# Side-chain replacements in an antibody Fv against a carrier domain

The target is a carrier domain-containing protein from Actinomycetes, possibly a single domain of it. Its binding site combines an acidic loop with hydrophobic side chains from neighbouring helices and loops.

Target sequence: MTTQTREDISSELLTFIRESFLAGDPEGELDADTPLLELGILNSLNTATLIAHLGERFGVHVPLMDVTATTFKSVRTLSEIVHESLSRK

Starting Fv: VH: QVQLVQSGAEVKKPGSSVKVSCKASGGTFSRSFISWVRQAPGQGLEYLGWIFPKLSYTKYNEKFKGRVTITADKSTSTAYMELSSLRSEDTAVYYCARDRDVKDESEEPTLYWGQGTMVTVSS VL: DVVMTQSPLSLPVTLGQPASISCRSSQSLLDPLLGTLLYWFQQRPGQSPRRLIYKVSNRLSGVPDRFSGSGSGTDFTLKISRVEAEDVGVYYCMQTLNGIGTFGQGTKLEIK

Predicted starting complex, target first:
């Protein structure tokens, strides 16, 4: 288990989303505040892929009740939840 | 103040294309959804599609079967809608509309509209 | 595709009286993550449309409190408690369930 800053977690999540859902984002324009749900970049199906990634990469399990518009709105909100989960260990 | 200014009216022949511009000022362009909506004379509103300029990410109404292309130029804060293979049924006022800056959480989802662009398709 | 059906299409109302406009969708507009994606627009004569209400019942700033939205699932209502002369125009409901808006046919509100 590695200790990571919220910024390190944010950077890793941005990379994952670019590669998994945005065909690499060749201009690098995705940022922490991009509205993932409003754009349809995240939806019911690929949110499951992201949750699996959080478990594999960070050892973080997101309860279904925490899968909300607030928590999955952006990489910023996701990185905050991941960082808080890791800090409780 | 957010303001959207559209290009002028156009008269087109069937089978040709039209490209309407929408220049935004007084707000953040790249992080706002820019939508295109049309209204045929005496009829209701019809949604064409939108762009999120920062990502050049678009979504289109499938009813147009790929005839609509929406683009944006971030350096000039201008969105474009191109409609190809024009038919007489495409005669309408075409509106652009800007949604809120997604980074400004205090901004309510007010939609700012351009003045409209009349496109007339006739022989 | 989601079909939006408004009724009535023409609504003559006496000044100062209430008005009610119905909007029905062909499928539920509830998104598990984003909420219920139903919006109301007003278009005054000769003007661009404007959004009045977002996500069923939330009035935008500058929209008088005599306007209210309600409903769930597939059935929605816009009410004007006391119609004023400035309320003349066409009212549209719109859904965005799949990221693209679909408008109802419009309801033309006129003063008798």
């Amino acid at each position: 288990m590695t200790t990571q800053t919220r910024e390190d977690i944010s950077s890793e999540l941005l990379t994952f989303i670019r590669e998994s859902f945005l065909a690499g984002d060749p201009e690098g324009e995705l940022d922490a505040d991009t509205p993932l749900l409003e754009l349809g970049i995240l939806n019911s199906l690929n949110t499951a892929t992201l949750i699996a990634h959080l478990g594999e990469r960070f050892g973080v399990h997101v309860p279904l009740m925490d899968v909300t518009a607030t928590t999955f709105k952006s990489v910023r909100t996701l990185s905050e939840i991941v960082h808080e989960s890791l800090s409780r260990k | 103040q957010v303001q959207l200014v559209q290009s002028g009216a156009e008269v087109k022949k069937p089978g040709s294309s039209v490209k309407v511009s929408c220049k935004a000022s007084g707000g953040t362009f790249s992080r706002s959804f820019i939508s295109w909506v049309r209204q045929a004379p005496g009829q209701g509103l019809e949604y064409l599609g939108w762009i999120f300029p920062k990502l050049s990410y678009t979504k289109y109404n499938e009813k147009f079967k790929g005839r609509v292309t929406i683009t944006a130029d971030k350096s000039t804060s201008t969105a474009y809608m191109e409609l190809s293979s024009l038919r007489s049924e495409d005669t309408a006022v075409y509106y652009c509309a800007r949604d809120r800056d997604v980074k400004d959480e205090s901004e309510e989802p007010t939609l700012y509209w351009g003045q409209g662009t009349m496109v007339t398709v006739s022989s | 595709d989601v079909v939006m059906t408004q009724s009535p299409l023409s609504l003559p109302v006496t000044l100062g009286q209430p008005a009610s406009i119905s909007c029905r969708s062909s499928q539920s507009l509830l998104d598990p993550l984003l909420g219920t994606l139903l919006y109301w627009f007003q278009q005054r004569p000769g003007q661009s449309p404007r959004r009045l209400i977002y996500k069923v019942s939330n009035r935008l700033s500058g929209v008088p409190d005599r306007f209210s939205g309600s409903g769930s699932g597939t059935d929605f209502t816009l009410k004007i408690s006391r119609v004023e002369a400035e309320d003349v125009g066409v009212y549209y409901c719109m859904q965005t369930l799949n990221g693209i808006g679909t408008f109802g046919q419009g309801t033309k509100l006129e003063i008798k």

All structures and binding effects described here are computed, and none has been measured. Numbering is sequential along each chain; binder residues are marked VH or VL, and unmarked residues belong to the target. Each mutant is built on, and compared with, the best design so far, called the working design.

## VH R31F

With VH R31F, the binder ends up with worse predicted binding. VH Arg31, in CDR-H1, forms a salt bridge with target Asp31, which phenylalanine cannot do. Losing that pairing may be the cause, but the mutant's pose is too uncertain to tell. The starting design stays.

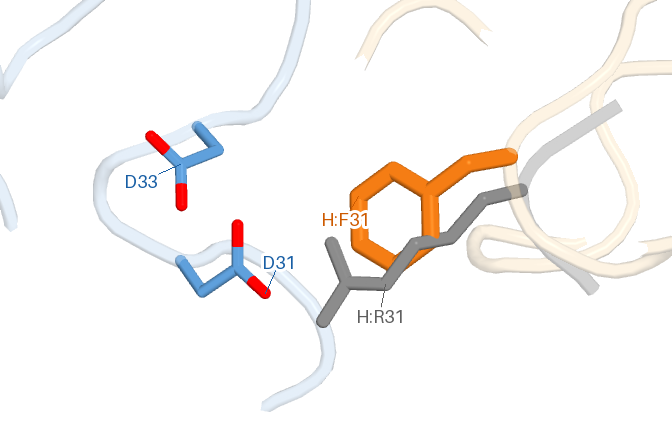
VH R31F near Asp31 and Asp33, with the old side chain gray, the new one orange and target residues blue. The close-ups each come from a single predicted structure, whose polar contacts are dashed; the text goes by what most predictions agree on, which may be fewer bonds.

## VH K103Y

VH K103Y is predicted to make the Fv a far tighter binder. VH Lys103, in CDR-H3, lies against target Asp33 and pairs with its charge. Tyrosine gives up the salt bridge but hydrogen-bonds to Asp31 and Thr34 and rests along Asp31, Asp33, Thr34 and Pro35. Nearby, VH Val102 gains contact with Glu38.

This broader fit apparently outweighs the losses, as VH Phe33 and VH Phe52 leave Pro35 and VH Trp50 draws back from Leu39. The mutant becomes the working design.

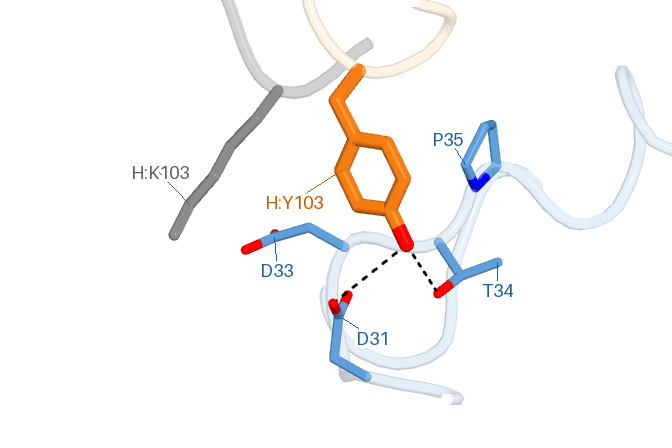
VH K103Y with target Asp31, Asp33, Thr34 and Pro35.

## VH L55I

The computed verdict on VH L55I is worsened binding. At this CDR-H2 position, both leucine and isoleucine touch target Glu29 and Leu30, so the contacts do not explain the difference. Branching closer to the backbone may fit less comfortably. Leucine is retained.

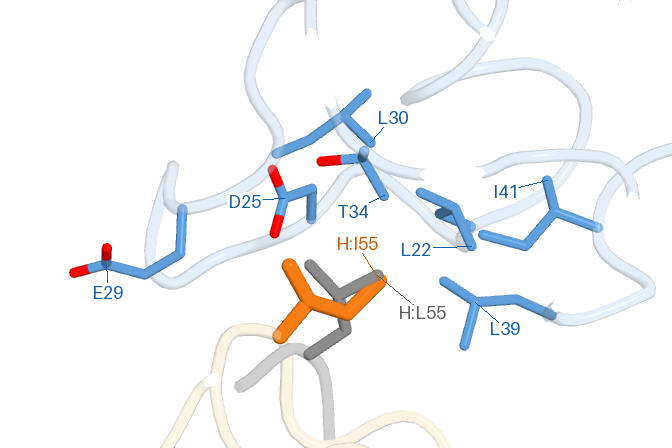
VH L55I among target residues including Leu22, Glu29, Leu30 and Leu39.

## VH R100S

As for VH R100S, the modelled Fv binds about as well as before. VH Arg100, in CDR-H3, forms a salt bridge with target Glu38. Serine makes no lasting contact, and VH Phe33 also loses touch with Glu38. The bridge seems to contribute little, perhaps because desolvating the charges offsets their attraction. The working design keeps arginine.

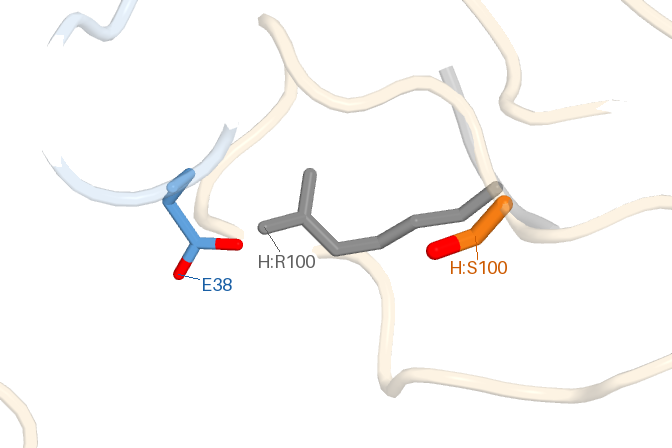
VH R100S beside target Glu38.

## VH Y103N

VH Y103N is expected to make a far looser binder than the working design. Asparagine only grazes target Asp33 and loses the tyrosine's hydrogen bonds to Asp31 and Thr34, probably for lack of reach. VH Val102 also leaves Glu38. VH Arg31 regains Asp31, VH Trp50 regains Leu39 and VH Phe52 regains Pro35, but these contacts do not compensate. Tyrosine stays.

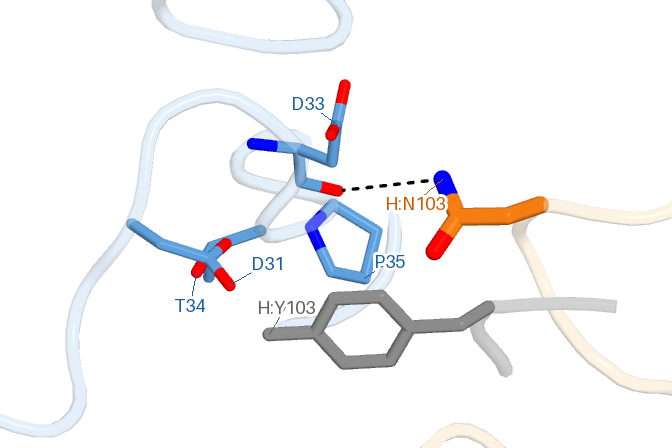
VH Y103N at the target loop bearing Asp31, Asp33, Thr34 and Pro35.

## VH K54V

For VH K54V, the verdict is greatly worsened predicted binding. In the working design, VH Lys54 of CDR-H2 lies along target Glu29, hydrogen-bonds to its backbone and forms salt bridges with Glu29 and Asp31. Valine has neither the length nor the charge, a plausible explanation, although the mutant cannot be placed reliably on the target. Lysine is kept.

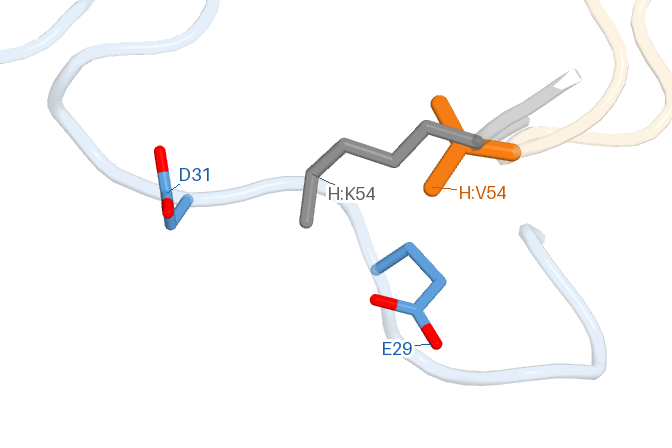
VH K54V near target Glu29 and Asp31.

## VL L33F

With VL L33F, the Fv ends up with better predicted binding. VL Leu33, in CDR-L1, contacts target Leu37, Val67 and Thr68. Phenylalanine keeps these partners and extends to Ala69, while VH Phe33 loses contact with Glu38. The larger ring probably covers this mostly nonpolar patch more fully. The replacement is carried forward.

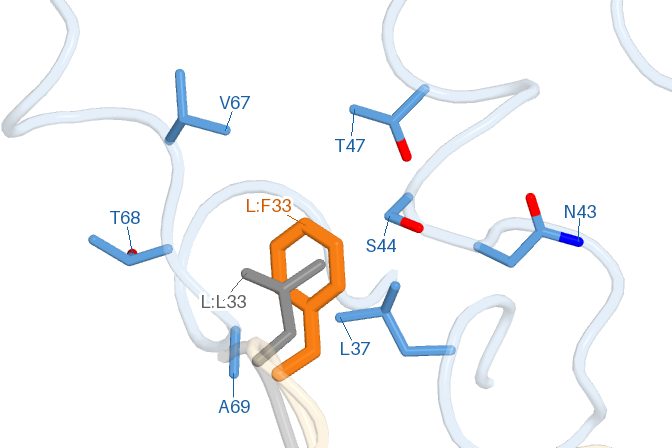
VL L33F with target residues including Leu37, Val67, Thr68 and Ala69.

## VH Y103I

VH Y103I makes the Fv, by prediction, a far looser binder. Of the tyrosine's partners, isoleucine retains only target Asp33, and its side chain cannot hydrogen-bond. VL Phe33 picks up Thr47 without making up the loss. Hydrophobic bulk alone appears insufficient on this polar loop, and the working design is unchanged.

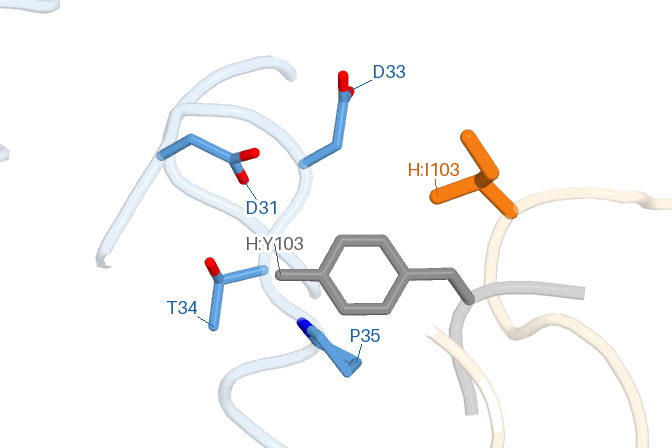
VH Y103I beside target Asp31, Asp33, Thr34 and Pro35.

## VL F33D

The modelled verdict on VL F33D is much worse binding. Aspartate still meets target Leu37 and Ala69 but loses the ring's contacts with Val67 and Thr68. It covers less surface and probably pays a penalty for placing a charge among nonpolar groups. Phenylalanine remains.

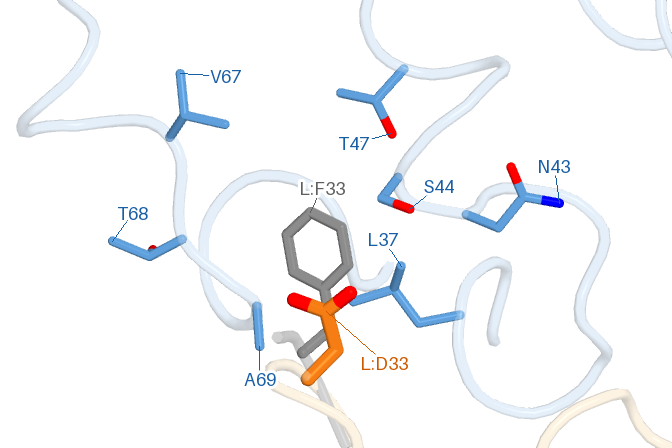
VL F33D at the target patch around Leu37, Val67, Thr68 and Ala69.

## VH W50Y

As for VH W50Y, computed binding ends up worse. VH Trp50, in CDR-H2, only brushes target Leu39, and tyrosine does the same, so direct contacts offer no explanation. The larger indole may help support the surrounding binder loops. Tryptophan is retained.

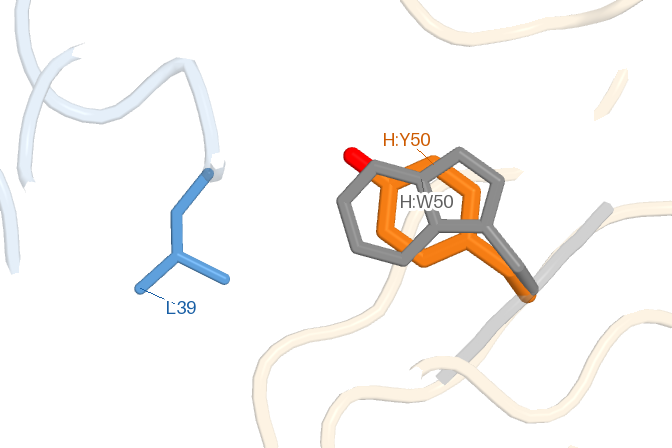
VH W50Y near target Leu39.

## VH V102L

VH V102L is expected to make a tighter binder than the working design. VH Val102, in CDR-H3, rests on target Pro35, whereas the longer leucine meets Leu39 instead. VL Phe33 also gains contact with Ser44. Leucine plausibly adds to the hydrophobic cluster that VH Phe33 and VH Phe52 form around Leu39. This mutant becomes the working design.

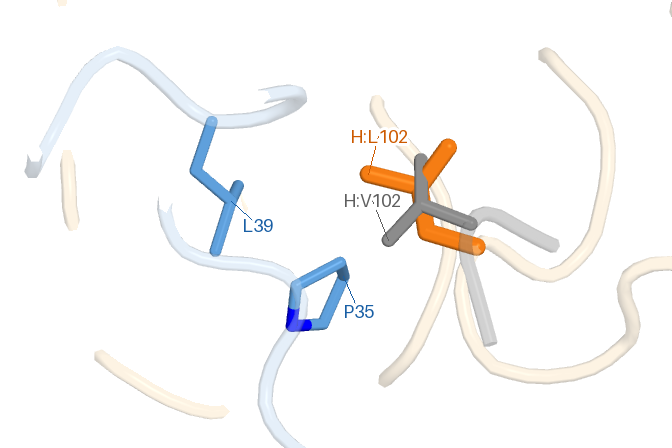
VH V102L with target Pro35 and Leu39.

## VH Y103Q

For VH Y103Q, the predicted verdict is sharply worsened binding. Glutamine touches only target Asp33 and does not reproduce the tyrosine's hydrogen bonds to Asp31 and Thr34. VH Lys54 also loses its salt bridge with Glu29. A flexible amide seems a poor substitute for a hydroxyl held on a rigid ring, and tyrosine is kept.

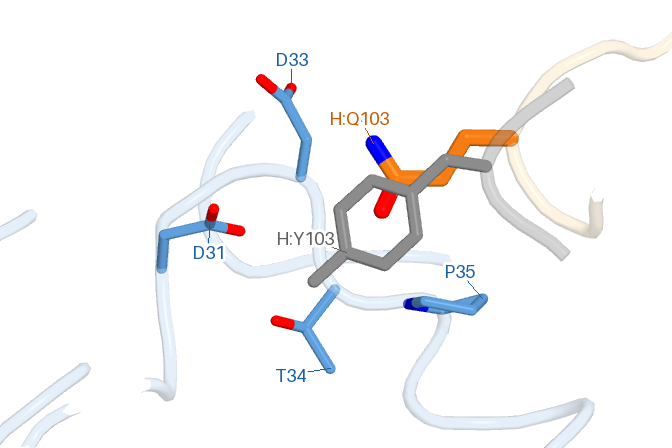
VH Y103Q alongside target Asp31, Asp33, Thr34 and Pro35.

## VH E105D

With VH E105D, the Fv is predicted to bind about as well as before. At this CDR-H3 position, glutamate and aspartate both form a salt bridge with target Lys73, whose flexible side chain may absorb the difference in length. The working design keeps glutamate.

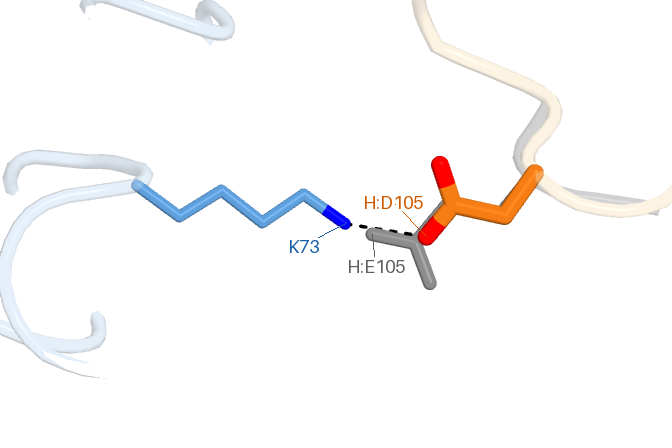
VH E105D beside target Lys73.

## VH Y103G

VH Y103G is computed to make a far looser binder. Without a side chain, the position loses its hydrogen bonds and all stable contact with the target. VH Leu102 also leaves Leu39 and VL Phe33 leaves Ser44, while VH Arg31 pairs with Asp31 and VH Trp50 settles on Leu39. These scattered changes suggest that tyrosine helps set the pose of the whole Fv. It stays in place.

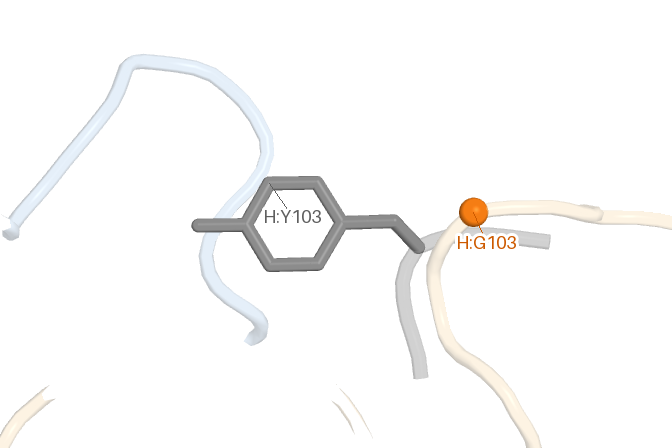
VH Y103G, with the old binder laid onto the new pose and no target residue close enough to draw.

## VL L34F

The verdict on VL L34F is worsened binding in the model. At this CDR-L1 position, leucine and phenylalanine both contact target Leu37 and Glu38. Elsewhere, VH Leu102 gains Glu38 and VL Phe33 loses Ser44. The added ring finds no new partner and may disturb its aromatic neighbour. Leucine is retained.

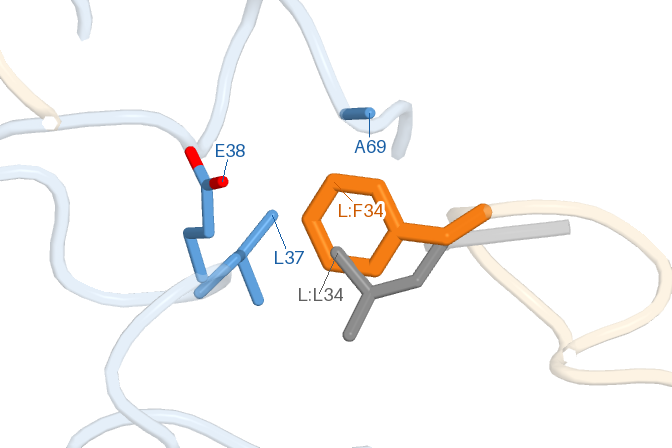
VL L34F with target Leu37, Glu38 and Ala69.

## VH K54F

As for VH K54F, predicted binding ends up worse. Phenylalanine still lies against target Glu29 but forfeits the backbone hydrogen bond and the salt bridges with Glu29 and Asp31. VL Phe33 also loses Ser44. Together with the valine mutant, this suggests that nonpolar contact cannot replace a positive charge at the acidic loop. Lysine stays.

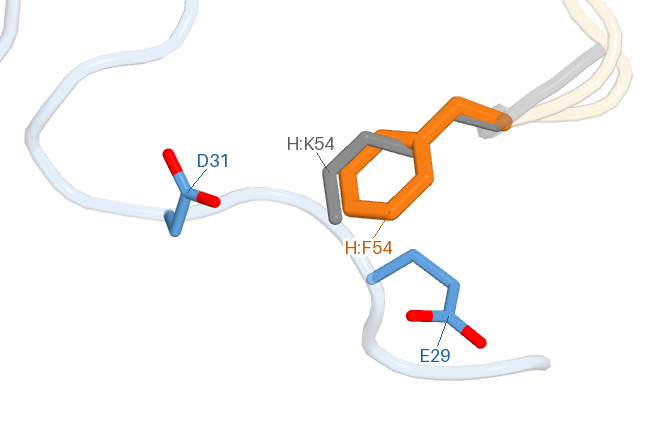
VH K54F beside target Glu29 and Asp31.

## VH K103Y + VH V102L + VL L33F

The best design of the series carries VH K103Y + VH V102L + VL L33F. It is predicted to bind far better than the starting Fv, and its interface is modelled with confidence.

Final Fv: VH: QVQLVQSGAEVKKPGSSVKVSCKASGGTFSRSFISWVRQAPGQGLEYLGWIFPKLSYTKYNEKFKGRVTITADKSTSTAYMELSSLRSEDTAVYYCARDRDLYDESEEPTLYWGQGTMVTVSS VL: DVVMTQSPLSLPVTLGQPASISCRSSQSLLDPFLGTLLYWFQQRPGQSPRRLIYKVSNRLSGVPDRFSGSGSGTDFTLKISRVEAEDVGVYYCMQTLNGIGTFGQGTKLEIK

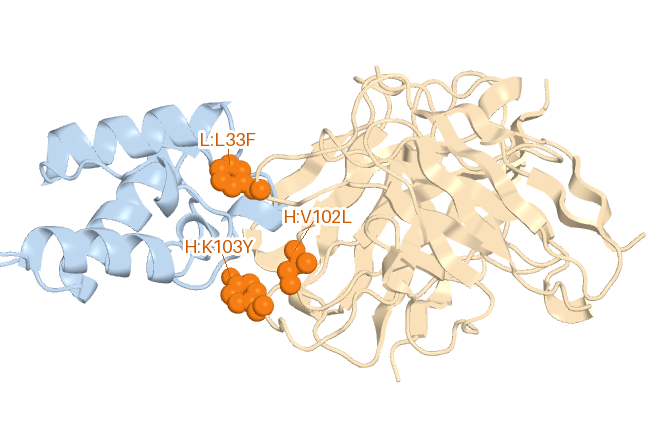
The final complex, with the target pale blue, the binder pale orange and side chains that differ from the start as orange spheres.

## What the target wants from a binder

At the acidic loop, the predictions favor tyrosine at VH 103, lying along the surface and hydrogen-bonding to target Asp31 and Thr34, and lysine at VH 54, pairing with Glu29 and Asp31. On the hydrophobic surfaces, they favor leucine at VH 102 against Leu39 and phenylalanine at VL 33 over Leu37, Val67, Thr68 and Ala69.

Salt bridges differ in predicted value. The one from VH Arg100 to Glu38 appears dispensable, and either acidic residue at VH 105 serves opposite Lys73.

The predictions argue against small, aliphatic or flexible polar residues at VH 103, nonpolar ones at VH 54, aspartate at VL 33 and, at least in the starting design, phenylalanine at VH 31. They also favor keeping VH Trp50, VH Leu55 and VL Leu34, where even chemically similar replacements that touch the same target residues weaken computed binding.